# Nanobody variants against a Pseudomonas antitoxin

The target was a putative toxin-antitoxin system antitoxin component of the TIGR02293 family, from Pseudomonas.

Target sequence: MSTTSRTHGRGVITPMRPTTYLLHPDPDEFSPAQVFRHVAHGFAFVDVQNLLSATTHCGDEQVWRRILGQPQSRQRSRRRQRPARLTPPQSAIALHYACTVELANEVFGSLALAEAWLVRPCFYLGGELPLDMLTNAVGFQALKAYLQQLAYGVYA

Starting nanobody, numbered sequentially along the chain: EVQLVESGGGLVQAGGSLRLSCAASGFTTRPAILDWYRQAPGKQRVVVASIIGRGTTEYSNSVKGRFTISRDNAKNTVYLQMNSLKPEDTAVYYCAATVYDKRSGLAVTYWGQGTQVTVSS

A model of the two together, with the target as the first chain:
């Protein structure tokens, strides 16, 4: 059995979640210690590339810039010195992104709408772009908390 | 064809109130994000109020407590109630709606033409 739905084992095939690209085959089976170890080891560049291909519709440059922390046009592309794995800090940001886009997809109903939301100022978060807030743990926790509030619709 | 048409702008004294309306038509799916933006002379267009998610409202700090965004689904209309107006609220106000477009697979934002609000001291 390669994949199963997490709706109480009804056997329904669930589309691949953004976090599955980084924590395969099932993110829900990873303990916090296992997640820490995967981040500390670093995610494979290819896995992050596949995540971005699945979750961006208008190009992935802005997301890569936040994950890598530098412009993509740096000279390293000339030298084929791109590492097979991201560093632990870069991998933490990639995980923040995967978690955030997964939650935003649930809130807005599509990955395209989630993508659009990531790059608009969010006043609940002080006017920051959600995409900028992913670059550290404090920003990610604030973003996650806000998306959870939106998901429940408590304030409608 | 999708259309957003703003109305209700005008000249008002500081401390006064205005209610902007945005009539929406031609949408095949319900917009996921509804916004009011404003653009002051020589400034960038910025969002001031939004309805997002399942009806959550957001306001910029400059208007929070003074402006209220709301919608009337029966009339397909979005409103911006603007109270305690200040000269710095002078701007062109734009209604915007973001919707998932199934044909392109993209999120598309539609804009109204804008309505002028001028607040005199």

Every structure and every effect on binding described here came from calculation rather than measurement.

## Trial 1: Gly55Asn

Gly55Asn, in CDR2, was predicted to stabilize the complex, and the variant replaced the starting design as the incumbent, the best design so far. Neither glycine nor asparagine held a steady contact with the target, but their neighbors rearranged. Binder Ile52 exchanged target Tyr146 for Phe108, binder Glu58 gained a hydrogen bond to the backbone of target Phe123, and binder Arg54 lost one to the backbone of target Ala151. The benefit was probably indirect, perhaps reflecting a change in the loop's preferred shape.

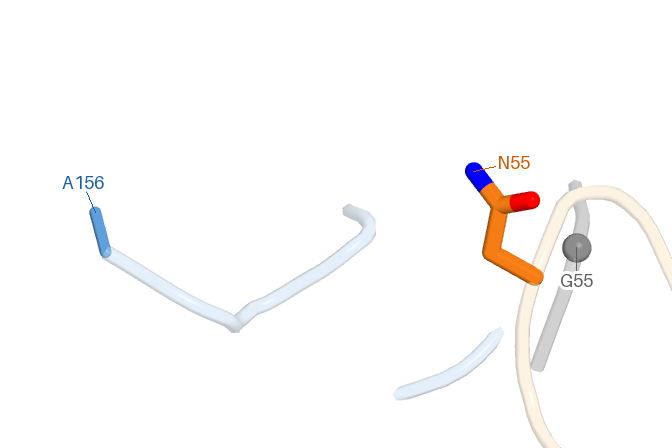
Gly55Asn is shown with target Ala156, with the old side chain in gray, the new one in orange and target residues in blue. Dashes in these pictures mark polar contacts in a single prediction; the text follows the consensus of the predictions, so the two can differ.

## Trial 2: Gly105Ala

The CDR3 mutation Gly105Ala ranked far lower than the incumbent and was dropped. Glycine had only grazed target His57 and Ala112. With alanine, the nanobody adopted a different pose, in which residue 105 made a backbone hydrogen bond to target Gln62 and lay against Arg65. These new contacts belonged to a poorer arrangement overall, and did not reveal why one added methyl group moved the binder.

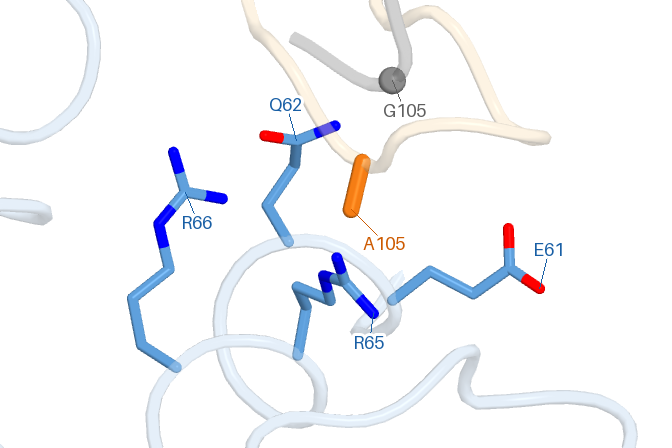
Gly105Ala is shown with target Glu61, Gln62, Arg65 and Arg66, the old binder laid onto the new pose.

## Trial 3: Tyr100Met

Predicted binding was sharply reduced by Tyr100Met, also in CDR3, so tyrosine stayed. Its ring had rested on target Ser110, Ala112 and Leu113, whereas methionine met target Cys58, Gln62 and Val119 in an altered pose. Because the binding arrangement itself changed, the loss could not be assigned simply to the missing ring.

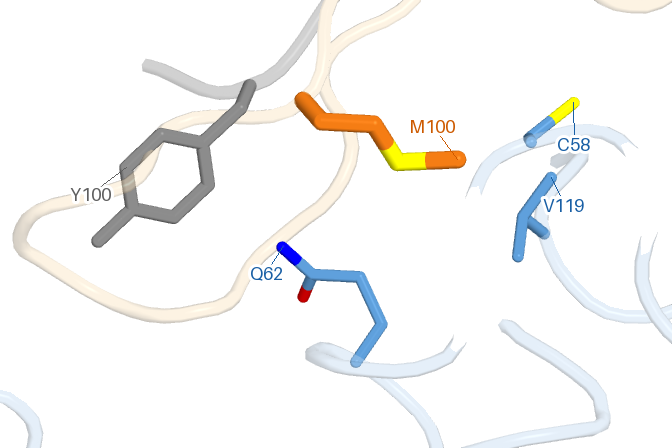
Tyr100Met appears with target Cys58, Gln62 and Val119, the old binder superimposed on the new pose.

## Trial 4: Thr56Gly

Thr56Gly, in CDR2, was favored by the calculation and joined Gly55Asn in the incumbent. Threonine had packed against the target's helical residues Tyr146 and Leu150, while glycine kept only a marginal contact with Leu150. Elsewhere, binder Glu58 gained packing against target Tyr124, and binder Ala107 lost its contact with target Ala112. Removing a branched side chain may have let CDR2 settle in a way that outweighed the lost packing.

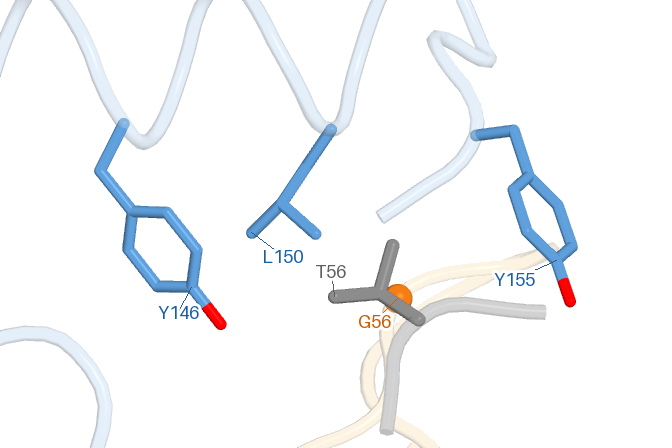
Thr56Gly is shown with target Tyr146, Leu150 and Tyr155.

## Trial 5: Tyr59Asn

Tyr59Asn left predicted binding essentially unchanged and was not carried forward. Both side chains at this CDR2 position merely brushed target Phe123, suggesting that the large aromatic ring had contributed little to the interface.

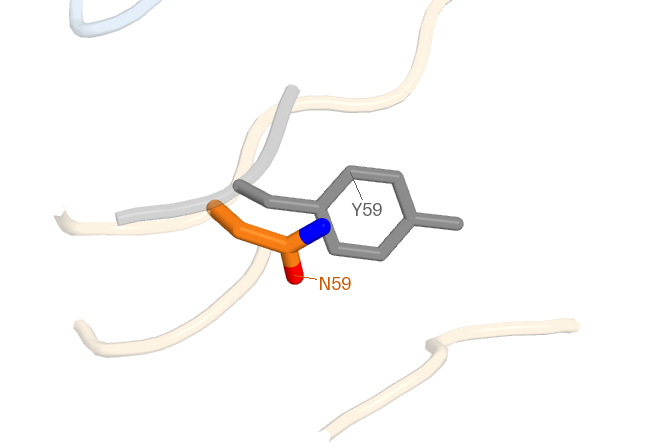
Tyr59Asn is shown with no target residue close enough to be drawn.

## Trial 6: Leu106Arg

The CDR3 variant Leu106Arg ranked about level with the incumbent, which was retained. Leucine's packing against target His57 gave way to glancing contacts with His57, Cys58 and Ala112, while binder Ala32 picked up target Phe108. Tolerance of a long, charged replacement suggested a position at the rim of the interface, where a charge can remain in water.

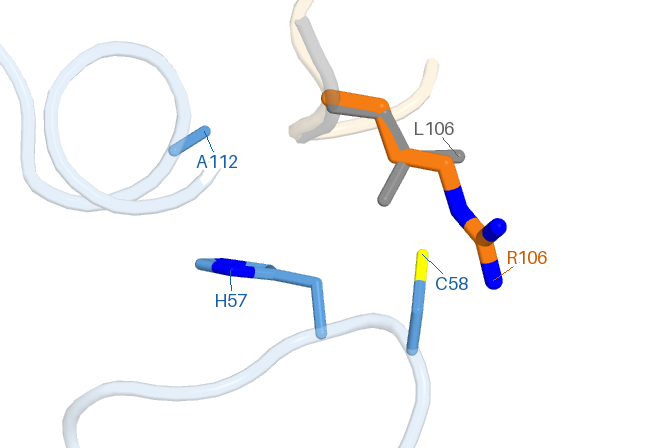
Leu106Arg appears with target His57, Cys58 and Ala112.

## Trial 7: Ala32Tyr

The calculation strongly disfavored Ala32Tyr, in CDR1, and the mutation was discarded. Alanine had set its methyl group against target Leu113, but the tyrosine variant could not be placed reliably on the target. A plausible inference was that the space beside this helical residue was too small for an aromatic ring.

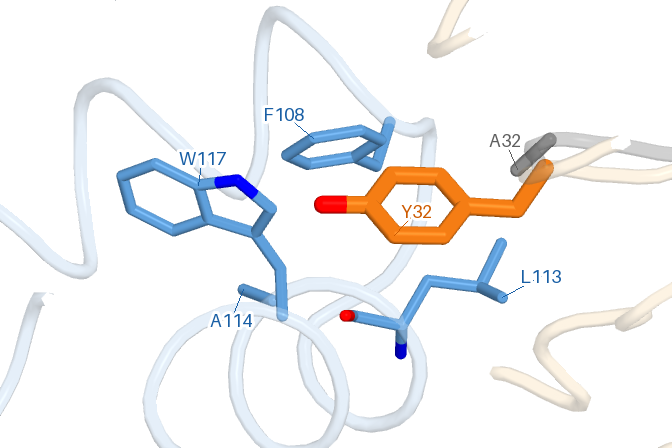
The Ala32Tyr variant is laid onto the earlier design's pose, with target Phe108, Leu113, Ala114 and Trp117.

## Trial 8: Tyr100Asn

With Tyr100Asn, predicted binding stayed about the same, and the incumbent stood. Asparagine preserved the contacts with target Ser110 and Leu113 and gave up the one with Ala112. Since a small polar residue sufficed, neither the ring nor its reach to Ala112 appeared essential.

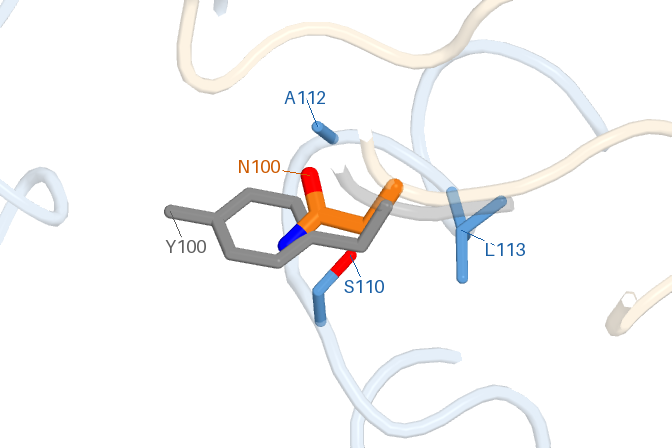
Tyr100Asn is shown with target Ser110, Ala112 and Leu113.

## Trial 9: Tyr100Leu

Tyr100Leu was neither favored nor disfavored by the calculation, and tyrosine was again kept. Like asparagine, leucine lay against target Ser110 and Leu113 but not Ala112. Position 100 thus accepted aromatic, polar and aliphatic side chains, leaving the methionine result without a simple chemical explanation.

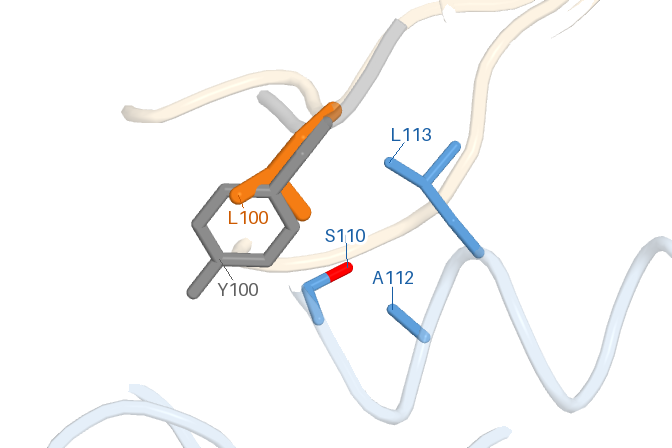
Tyr100Leu is shown with target Ser110, Ala112 and Leu113.

## Trial 10: Asp35Tyr

Asp35Tyr, in CDR1, was predicted to destabilize the complex severely and was rejected. Aspartate had formed a salt bridge with Arg120 in a target loop, and the variant yielded no trustworthy pose. Tyrosine both removed the complementary negative charge and added bulk, either of which could have contributed.

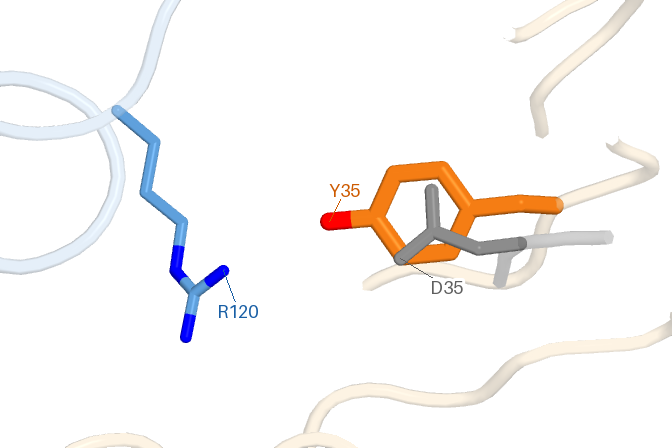
Asp35Tyr is shown with target Arg120.

## Trial 11: Ile33Phe

Ile33Phe, in CDR1, improved predicted binding, and the incumbent became Gly55Asn + Thr56Gly + Ile33Phe. Isoleucine had contacted target Phe108 and Arg120. Phenylalanine kept both and also reached the target's helical residues Ala116 and Trp117. Its broad ring probably filled this largely nonpolar, aromatic patch more completely, while offering a flat face suited to packing against arginine.

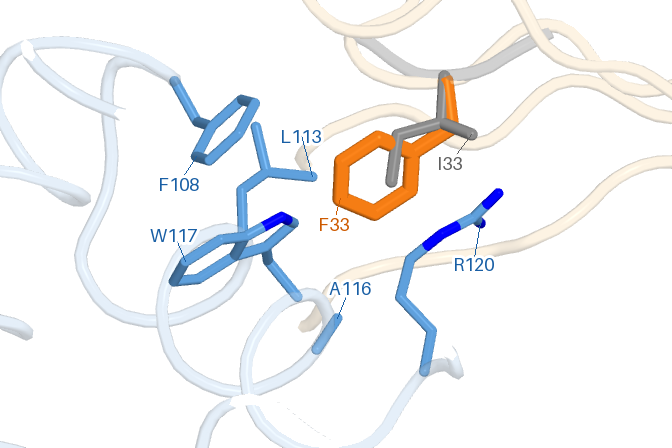
Ile33Phe appears with target Phe108, Leu113, Ala116, Trp117 and Arg120.

## Trial 12: Gly105Gln

Gly105Gln made no appreciable difference to predicted binding and was not adopted. Glutamine, like glycine, only skimmed target His57 and Ala112, although binder Arg54 gained a contact with target Val154. Position 105 therefore had room for a side chain, at least in this incumbent, which argued against simple crowding as the cause of the earlier alanine result.

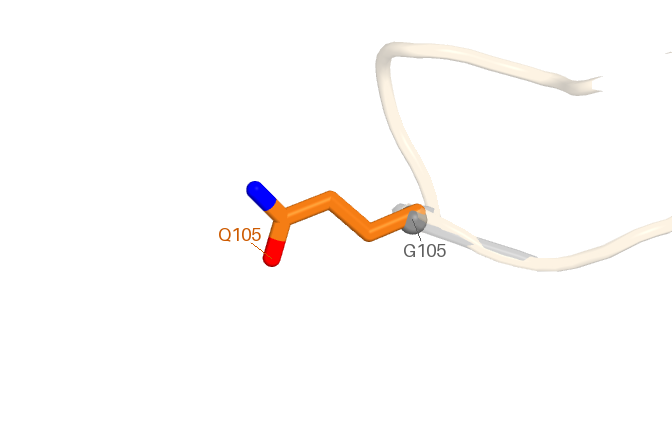
Gly105Gln is shown with no target residue near enough to be drawn.

## Trial 13: Glu58Ile

The CDR2 variant Glu58Ile was expected to be a much weaker binder and was set aside. Glutamate had hydrogen-bonded to target Tyr146 and the backbone of Phe123 while lying against Tyr124. With isoleucine, no dependable placement emerged. A branched hydrocarbon side chain cannot accept hydrogen bonds, so the mutation probably removed a polar anchor linking the binder to both a loop and a helix of the target.

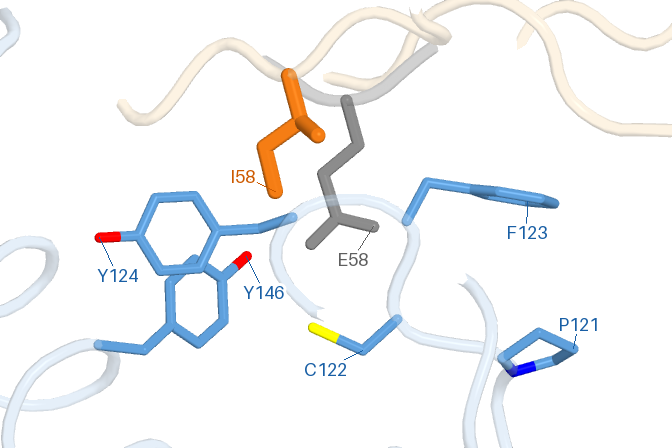
Glu58Ile is shown with target Pro121, Cys122, Phe123, Tyr124 and Tyr146.

## Trial 14: Ala107Asp

Ala107Asp, in CDR3, ranked far lower, leaving the incumbent in place. Aspartate still touched target Leu113, as alanine had, while binder Phe33 lost target Ala116 and binder Glu58 gained packing against target Phe123. The likely cost was pressing a carboxylate against a nonpolar side chain, which would strip away water without supplying a polar partner.

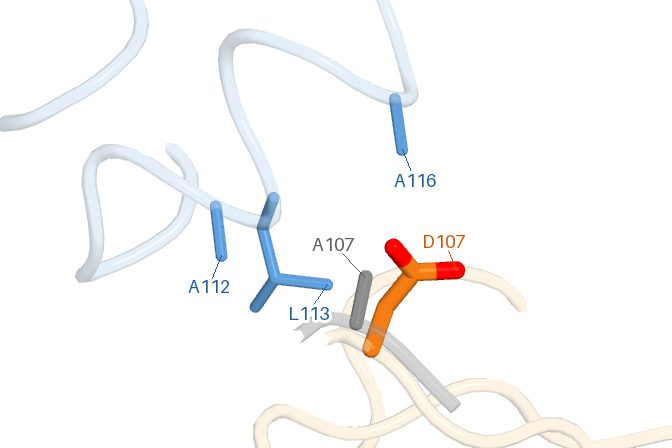
Ala107Asp appears with target Ala112, Leu113 and Ala116.

## Trial 15: Asp35Tyr

Asp35Tyr, now made in the incumbent carrying Phe33, again greatly reduced predicted binding and was rejected. This time the model could be interpreted: tyrosine lay against target Arg120, but the salt bridge was gone. Binder Ser50 also lost its hydrogen bond to that arginine, and binder Phe33 lost contact with target Ala116. Packing alone apparently could not replace the polar network around the positive charge.

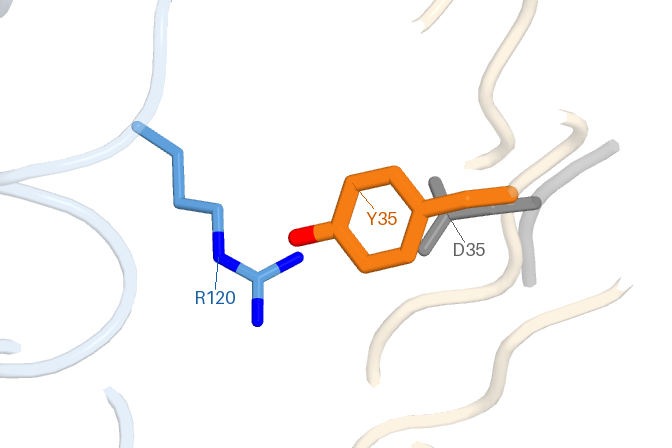
Asp35Tyr is shown in close-up with target Arg120.

## The final design

The best design was Ile33Phe + Gly55Asn + Thr56Gly. It ranked far higher than the start, and its interface was predicted with confidence.

Final sequence: EVQLVESGGGLVQAGGSLRLSCAASGFTTRPAFLDWYRQAPGKQRVVVASIIGRNGTEYSNSVKGRFTISRDNAKNTVYLQMNSLKPEDTAVYYCAATVYDKRSGLAVTYWGQGTQVTVSS

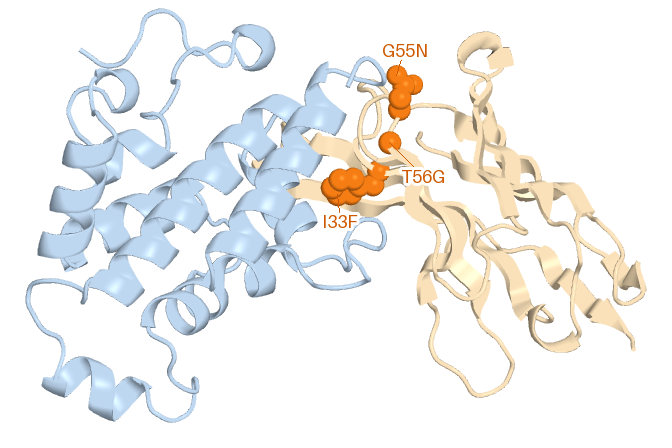
The whole final complex is shown with the target in pale blue, the binder in pale orange and the side chains that differ from the start as orange spheres.

## What the target wants from a binder

The predictions favored two polar anchors and a well-filled nonpolar patch. One anchor was binder Asp35, which together with Ser50 held target Arg120. The other was binder Glu58, hydrogen-bonded to target Tyr146 and the backbone of Phe123. At binder position 33, phenylalanine was preferred to isoleucine for covering target Phe108, Ala116, Trp117 and Arg120, while small nonpolar residues suited binder positions 32 and 107 against target Leu113. In CDR2, Asn55 and Gly56 were favored, probably through loop shape. Framework residues Val47 and Ser60 contacted target Phe123 but were never varied.

Binder positions 59, 100, 105 and 106 accepted some substitutions without gain, although Met100 and Ala105 altered the pose and ranked far lower. The other changes to avoid, according to the calculations, were a bulky ring at 32, a negative charge at 107, and replacement of the carboxylate at 35 or 58 with a bulky uncharged side chain.